The target is an HTH gntR-type domain-containing protein from Micromonosporaceae.

Target sequence: MESTSACEGFRVGYRGPLWRSIREDLRHKISVGTYPPGTKIPSTRELADHYETSPVTVRRAIDTMIELGELVGRQGIGVFVPGADESSPR

Starting minibinder sequence: SLPSPDEIFERFDNGGHTNRDIKIAMDLALLYAQTDAERREARRIRRRIERLIANKGDPDALTDVLAELLRHLERVAALKAARAAAQ

Co-folded model of the target and the binder:
Amino acid sequence: MESTSACEGFRVGYRGPLWRSIREDLRHKISVGTYPPGTKIPSTRELADHYETSPVTVRRAIDTMIELGELVGRQGIGVFVPGADESSPR
Amino acid sequence: SLPSPDEIFERFDNGGHTNRDIKIAMDLALLYAQTDAERREARRIRRRIERLIANKGDPDALTDVLAELLRHLERVAALKAARAAAQ
């Protein structure tokens, strides 16, 4: 069994580094409700297994999203989708 | 003879990075740094990595600092390119 692409399970329209592709996929999952506002996303290790990449690459994506306010890190607990800024139209 | 930042990012993306790859990434971050602030940040990250490796520190902590290193490397490489384009 051999795979030359670790990211077969997802595709984003932007060309560039893998961490950006992961960020776009996470953004998409947040936007469609796979990761609802106020909930914890999977751990860095779980995401690395999912995207078939290193935890370092996943952490790069997560860190940029935290810096941008798209995710919230809670030390010792996990990484969460912001719930306080939920502005879902009804 | 150093690889480009993109070649190092690819090695990390494929999950096969070695201690040599980490050293190369640290060297690239210093090579691409153009300001004192950029150089200071690269040195701070280097010291944290070296301490974690020397003390056989927490692998999760090493993952976090390596992500900081690669993010900084990408940032300084992009700034260098932007400065060159702006003349």
């Amino acid at each position: 069994m051999e795979s030359t692409s670790a990211c077969e399970g997802f595709r984003v329209g932007y060309r560039g580094p893998l961490w950006r592709s992961i960020r776009e996929d996470l953004r998409h999952k947040i936007s469609v409700g796979t990761y609802p506002p106020g909930t914890k996303i999977p751990s860095t290790r779980e995401l690395a297994d999912h995207y078939e990449t290193s935890p370092v690459t996943v952490r790069r994506a997560i860190d940029t999203m935290i810096e941008l306010g798209e995710l919230v890190g809670r030390q010792g607990i996990g990484v969460f989708v912001p719930g306080a800024d939920e502005s879902s139209p009804r | 003879s150093l690889p480009s930042p993109d070649e190092i990012f690819e090695r990390f993306d494929n999950g096969g990075h070695t201690n040599r790859d980490i050293k190369i990434a640290m060297d690239l971050a210093l090579l691409y740094a153009q300001t004192d602030a950029e150089r200071r940040e690269a040195r701070r990250i280097r010291r944290r990595i070296e301490r974690l490796i020397a003390n056989k520190g927490d692998p999760d902590a090493l993952t976090d600092v390596l992500a900081e290193l690669l993010r900084h490397l990408e940032r300084v490489a992009a700034l260098k390119a932007a400065r060159a384009a702006a003349q």

All structures and binding effects described here come from computation, not from measurement.

## Trial 1: Asp64Ser

Q: The binder's Asp64, in helix 4, forms a salt bridge with target Arg59. What does Asp64Ser do?

A: The modelled interface improves, and this variant becomes the parent sequence, on which further trials build. Ser64 only grazes target Arg59 and Asp63, while binder Thr63 now packs against Arg59. Removing a negative charge near the target's Asp63 may outweigh the lost bridge.

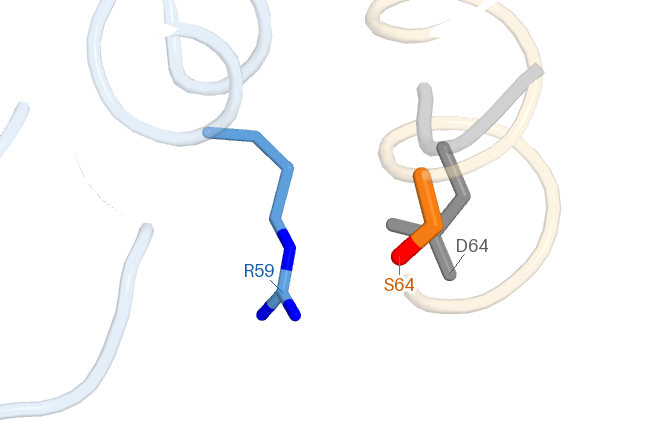
Asp64Ser beside target Arg59, with the old side chain gray, the new one orange and the target blue. Here and below, any dashes link polar atoms that lie close in one sampled model; a bond that most other predictions lack is treated as absent in the text.

## Trial 2: Glu74Lys

Q: Binder Glu74, in helix 4, hydrogen-bonds to target Trp19 and makes a salt bridge with Arg60. How does Glu74Lys fare?

A: The predicted loss is large, with no reliable binding pose, so the parent sequence stays. Lysine cannot accept tryptophan's hydrogen bond, and its positive charge probably repels Arg60.

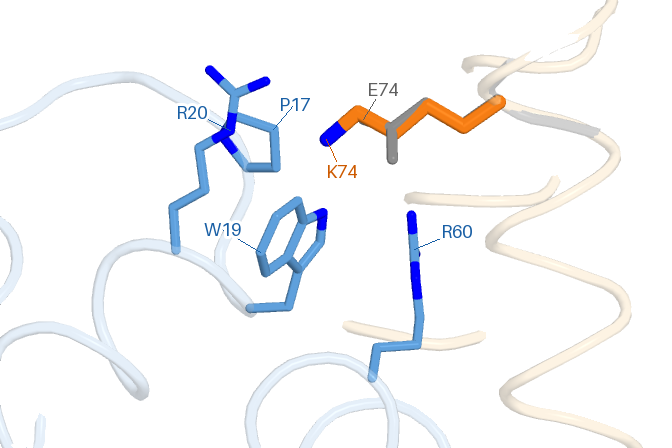
Glu74Lys on the parent pose, near target Trp19 and Arg60.

## Trial 3: Four replacements in helices 1 and 4

Q: Binder Asp13, in helix 1, touches target Leu18 and hydrogen-bonds to Thr57 and, through a backbone contact, Thr53. In helix 4, Ala67 rests on target Arg59 and Arg60, Leu70 on Val56 and Arg60, and Arg71 pairs with Glu67. What follows from Asp13Glu, Ala67Gly, Leu70Ile and Arg71Glu together?

A: The modelled interface deteriorates sharply, and the variant is dropped. Its placement is uncertain, and no single replacement can be blamed. Glutamate may overreach aspartate's partners, glycine may loosen the helix, and binder Glu71 could repel target Glu67.

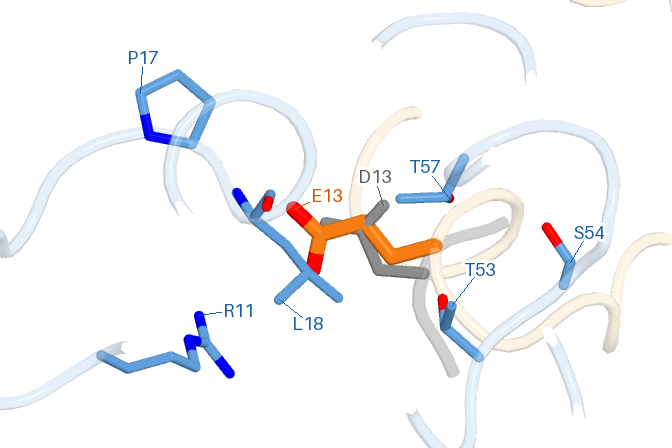
Asp13Glu on the parent pose, near target Leu18, Thr53 and Thr57.

## Trial 4: Ala67Glu

Q: Binder Ala67 lies against target Arg59 and Arg60. What is the effect of Ala67Glu alone?

A: A large predicted loss rules it out, and no dependable pose emerges. Although the charges look complementary, this spot probably calls for a close fit that compact, helix-favoring alanine supplies.

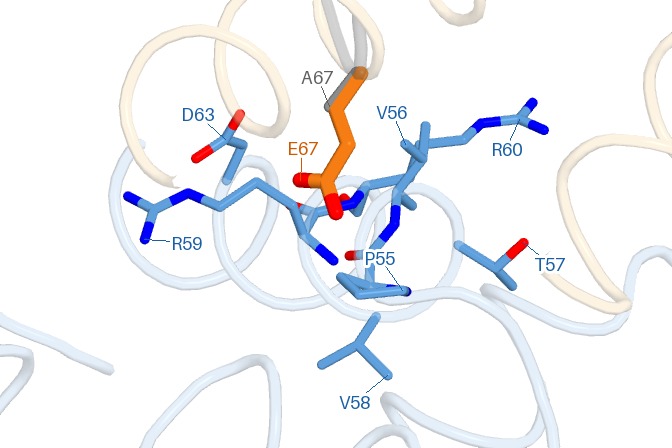
Ala67Glu on the parent pose, near target Val56, Arg59, Arg60 and Asp63.

## Trial 5: Leu70Gly

Q: Binder Leu70 packs against target Val56 and Arg60. What happens with Leu70Gly?

A: The modelled interface deteriorates severely, without a settled pose, and leucine stays. Its shape likely suits the nonpolar surface of valine and the arginine stem. Glycine removes that packing and tends to destabilize helices.

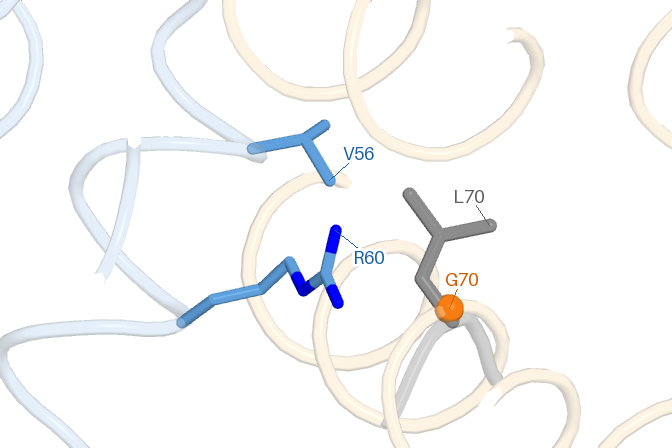
Leu70Gly on the parent pose, near target Val56 and Arg60.

## Trial 6: Asn14Lys

Q: Binder Asn14 sits in the loop after helix 1 and has no lasting contact with the target. What does Asn14Lys bring?

A: It brings a predicted gain and joins Ser64 in the parent sequence. Lys14 makes no lasting contact either. Elsewhere, binder Glu74 gains packing against target Trp19, while binder Thr63 loses its contact with target Arg59. These shifts do not clearly explain the result.

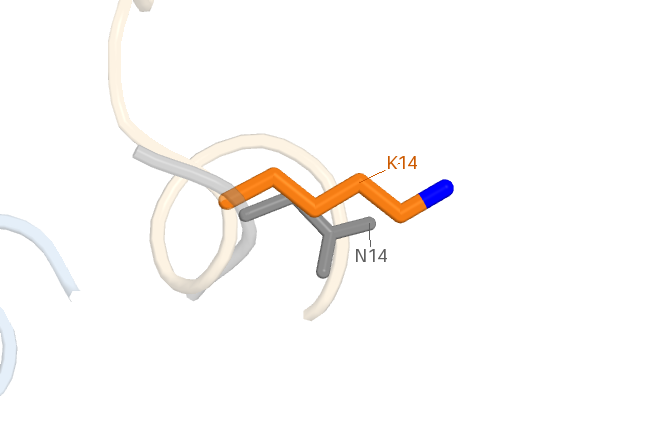
Asn14Lys, with no target residue close enough to be drawn.

## Trial 7: Thr63Lys

Q: Binder Thr63, in helix 4, sits against target Pro55 and Val56. How does Thr63Lys turn out?

A: The result is a large predicted loss, and threonine is kept. The complex cannot be modelled with confidence. A short side chain probably suits this nonpolar patch, whereas lysine adds length and positive charge near target Arg59.

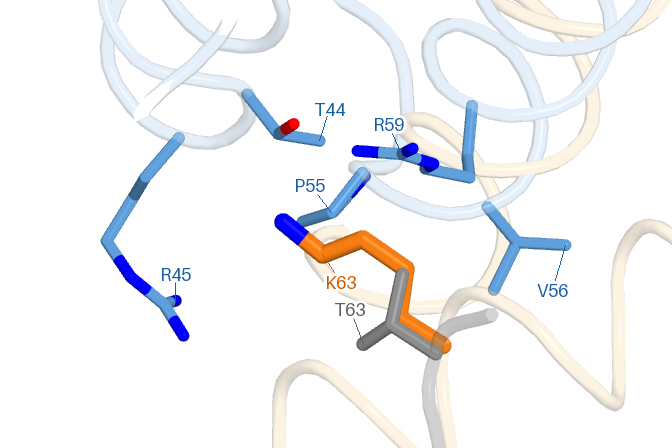
Thr63Lys on the parent pose, near target Arg45, Pro55, Val56 and Arg59.

## Trial 8: Four replacements in helices 1, 3 and 4

Q: Binder Asp13 meets target Leu18, Thr53 and Thr57, and Ala67 meets Arg59 and Arg60. Binder Arg39 and Arg46, in helix 3, make no steady target contact. What do Asp13Glu, Arg39Ala, Arg46Glu and Ala67Arg do?

A: The modelled interface deteriorates greatly, leaving no trustworthy pose, and the set is discarded. A bulky cation facing the target's arginines makes Ala67Arg a plausible cause, but the other replacements may contribute.

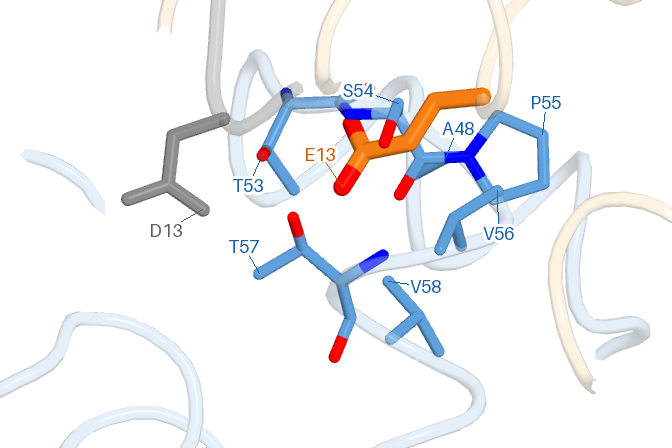
Asp13Glu on the parent pose, near target Thr53, Ser54 and Thr57.

## Trial 9: Phe9Tyr, Asp13Tyr, Leu66His and Ala67Val

Q: In helix 1, binder Phe9 touches target Arg60, and Asp13 bonds to Thr53 and Thr57. In helix 4, Leu66 touches target Val56, and Ala67 touches Arg59 and Arg60. How do Phe9Tyr, Asp13Tyr, Leu66His and Ala67Val fare?

A: Together they cause a large predicted loss and are not kept. With no reliable pose, the cause is open. Tyr13 and Val67 may crowd the target, and His66 puts a polar ring against a nonpolar partner.

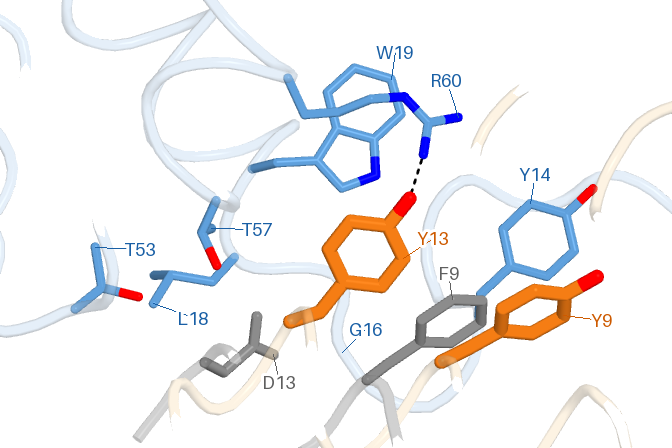
Asp13Tyr and Phe9Tyr near target Leu18, Trp19, Thr57 and Arg60.

## Trial 10: Asp13Tyr, Ser64Ala, Ala67Arg and Glu74Gly

Q: Binder Asp13 bonds to target Thr53 and Thr57, Ser64 brushes Arg59 and Asp63, Ala67 lies on Arg59 and Arg60, and Glu74 engages Trp19 and Arg60. What comes of Asp13Tyr, Ser64Ala, Ala67Arg and Glu74Gly?

A: Again the modelled interface deteriorates sharply, and the parent sequence stands. No convincing pose is found. Removing both acids while adding arginine probably suits the target's positive patch poorly, though the effects cannot be separated.

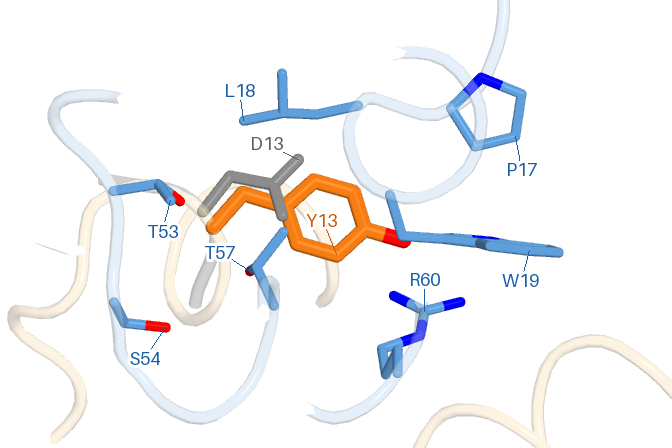
Asp13Tyr on the parent pose, near target Leu18, Thr53 and Thr57.

## Trial 11: Gly15Lys, Leu66Ile, Ala67Val and Leu70Arg

Q: The binder's loop residue Gly15 skims target Ser54, while Leu66, Ala67 and Leu70 cover Val56, Arg59 and Arg60 between them. What is the outcome of Gly15Lys, Leu66Ile, Ala67Val and Leu70Arg?

A: A large predicted loss leaves the binder without a clear pose, and none is adopted. Isoleucine and valine branch close to the backbone and may disturb helix packing, while binder Arg70 could repel target Arg60. None is isolated here.

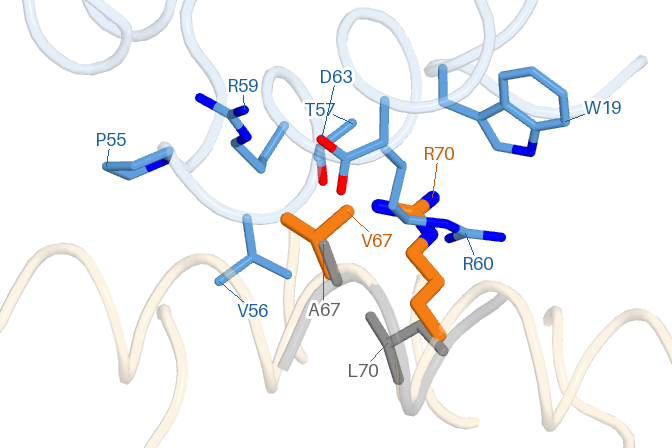
Ala67Val and Leu70Arg on the parent pose, near target Val56, Arg59 and Arg60.

## Trial 12: Four replacements in helix 4

Q: Binder Ser64 lightly touches target Arg59 and Asp63, Leu70 packs against Arg60, Arg71 pairs with Glu67, and Glu74 holds Trp19 and Arg60. What do Ser64Arg, Leu70Ile, Arg71Lys and Glu74Pro produce?

A: The modelled interface deteriorates badly, with no dependable pose, so the variant is set aside. Glu74Pro is one suspect, since proline both removes the carboxylate and disrupts helical hydrogen bonding, but the blame may be shared.

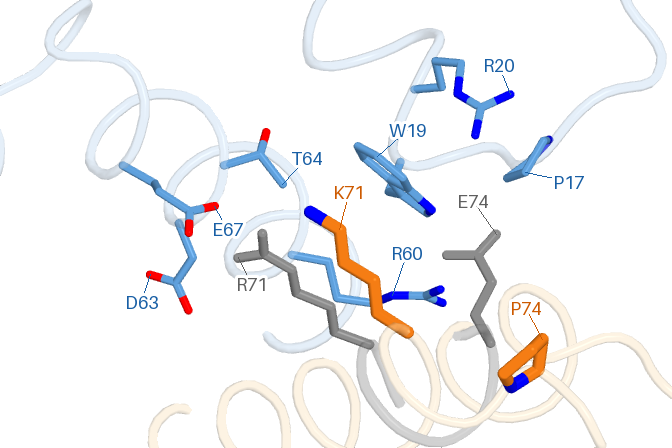
Glu74Pro and Arg71Lys on the parent pose, near target Trp19, Arg60 and Glu67.

## Trial 13: Gly15Pro

Q: Binder Gly15 makes only glancing contact with target Ser54. What does Gly15Pro do by itself?

A: The modelled interface is essentially unchanged, and the parent sequence keeps glycine. Pro15 packs against target Thr53, and binder Phe12 gains a backbone hydrogen bond to target Thr57. However, binder Glu74 loses its bond and packing with target Trp19, so the changes may cancel.

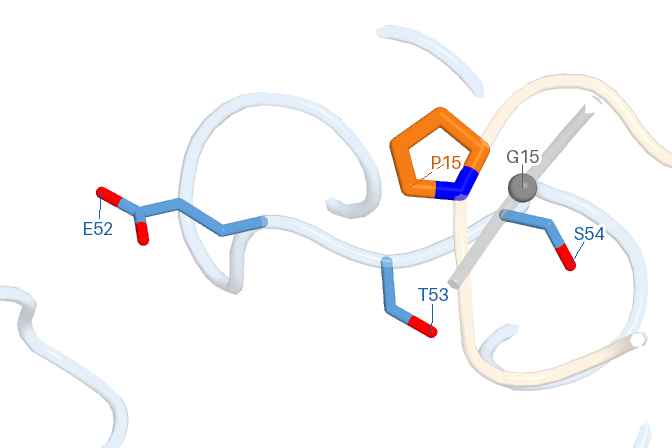
Gly15Pro near target Glu52, Thr53 and Ser54.

## Trial 14: Phe9Tyr, Phe12Asn, Ala67Tyr and Arg71Gln

Q: Binder Phe12, in helix 1, packs against target Val56 and makes a backbone hydrogen bond to Ser54. Binder Phe9 touches target Arg60, Ala67 touches Arg59 and Arg60, and Arg71 pairs with Glu67. What follows from Phe9Tyr, Phe12Asn, Ala67Tyr and Arg71Gln?

A: The predicted loss is large, the pose is unresolved, and the set is dropped. Asn12 gives up an aromatic surface and Tyr67 probably lacks room, although neither is tested alone.

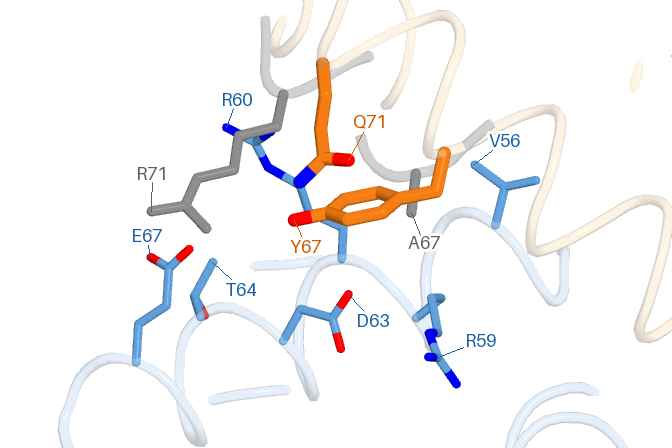
Ala67Tyr and Arg71Gln on the parent pose, near target Arg59, Arg60 and Glu67.

## Trial 15: Gly15Pro, His17Tyr, Asp58Asn and Arg71His

Q: In the binder's loops, Gly15 skims target Ser54, His17 skims Val56, and Asp58 has no steady target contact. Binder Arg71 forms a salt bridge with target Glu67. How do Gly15Pro, His17Tyr, Asp58Asn and Arg71His fare?

A: The modelled interface improves, and all four enter the parent sequence. Pro15 packs against target Thr53, and Tyr17 against Ser54 and Val56. His71 trades the salt bridge for packing against target Trp19 and Arg60 and a hydrogen bond to Arg60's backbone. Asn58 still lacks steady contact.

Elsewhere, binder Phe12 gains a backbone bond to target Thr57, and binder Thr63 touches target Arg59 again. Packing is lost between binder Phe9 and target Arg60, and between binder Glu74 and target Trp19. Because Gly15Pro alone is neutral, the new aromatic contacts are a plausible explanation, but no single replacement can take the credit.

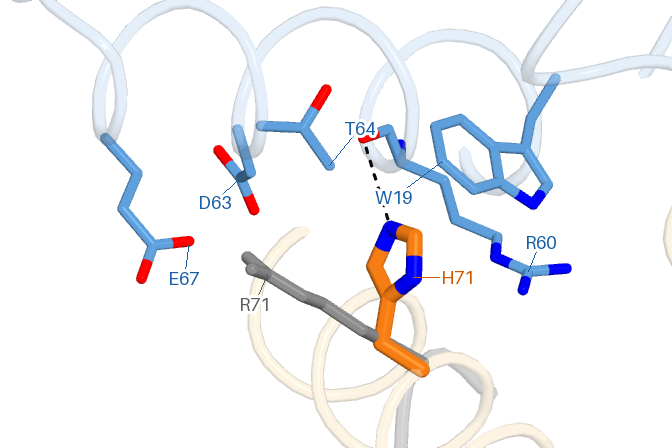
Arg71His near target Trp19, Arg60 and Glu67.

## Trial 16: Glu10Asp

Q: Binder Glu10, in helix 1, has no persistent target contact. What is the effect of Glu10Asp?

A: There is no clear predicted gain or loss, and glutamate stays. Asp10 also makes no steady contact, so shortening the side chain while keeping its charge probably matters little.

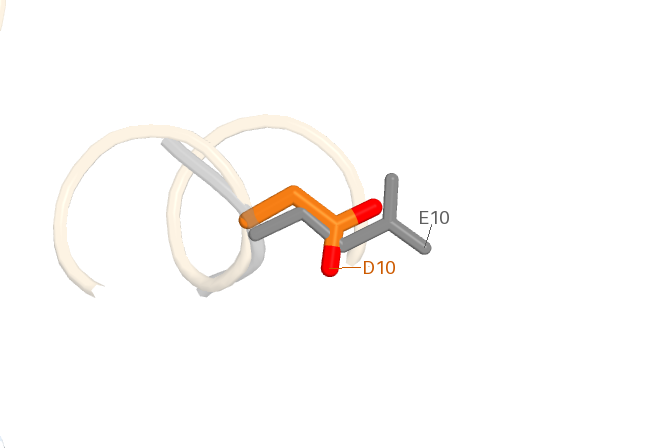
Glu10Asp, with no target residue near enough to be shown.

## Trial 17: Asp13Leu

Q: Binder Asp13 touches target Leu18 and hydrogen-bonds to Thr53 and Thr57. What happens with Asp13Leu?

A: The modelled interface deteriorates steeply, no reliable pose remains, and aspartate is retained. Leucine might suit target Leu18, but its side chain cannot hydrogen-bond. The site probably needs a short polar group, which would also fit the losses in sets containing glutamate or tyrosine here.

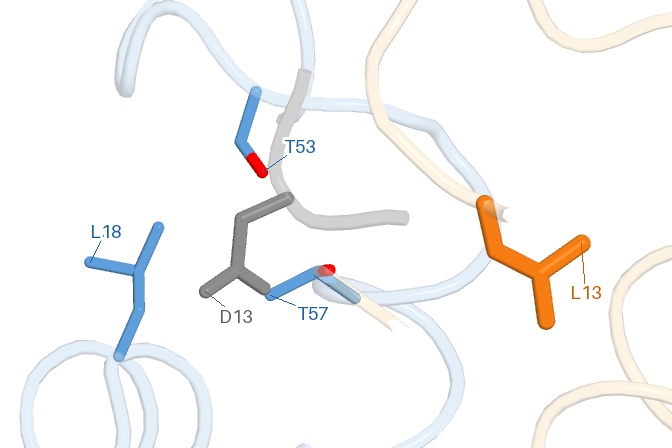
Asp13Leu on the parent pose, near target Leu18, Thr53 and Thr57.

## Trial 18: Pro15Arg

Q: Binder Pro15 rests against target Thr53. What does Pro15Arg do?

A: The modelled interface holds about level, so proline stays. Arg15 forms a salt bridge with target Asp49, hydrogen-bonds to its backbone and packs against Glu52 and Thr53. Binder Asp13 adds a backbone-to-backbone bond with target Ser54. The cost of ordering and desolvating a flexible arginine may offset these contacts.

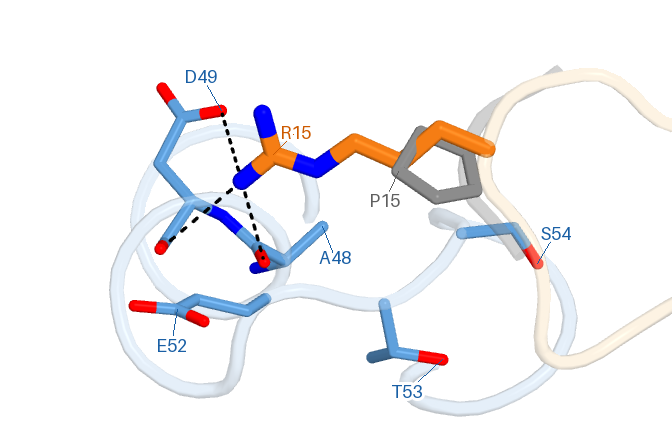
Pro15Arg near target Asp49, Glu52 and Thr53.

## The final design

The best design is the parent sequence from trial 15, carrying Asn14Lys, Gly15Pro, His17Tyr, Asp58Asn, Asp64Ser and Arg71His. It shows a large predicted gain over the start, and its interface is modelled with confidence.

Final sequence: SLPSPDEIFERFDKPGYTNRDIKIAMDLALLYAQTDAERREARRIRRRIERLIANKGNPDALTSVLAELLHHLERVAALKAARAAAQ

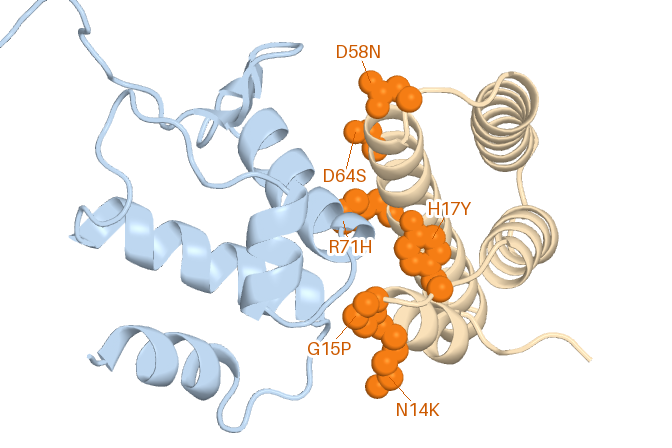
The final complex, with the target pale blue, the binder pale orange and side chains that differ from the start as orange spheres.

## What the target wants

The predictions favor a short acid at binder position 13, bonding to target Thr53 and Thr57, and glutamate at 74, facing Trp19 and Arg60. Between them lies close packing over target Pro55, Val56, Arg59 and Arg60, supplied by the binder's short Thr63, small Ala67 and nonpolar Phe12, Leu66 and Leu70. Support for Phe12 and Leu66 rests only on contacts and combined replacements.

At the margins, the predictions favor serine over aspartate at binder position 64 and, for unclear reasons, lysine at 14. Aromatic rings at 17 and 71 are favored as part of a set, while position 15 tolerates glycine, proline or arginine.

The models argue against lysine at binder positions 63 or 74, added bulk at 67, stripping the side chain from 70, and a nonpolar residue at 13. An extra salt bridge does not by itself ensure a predicted gain.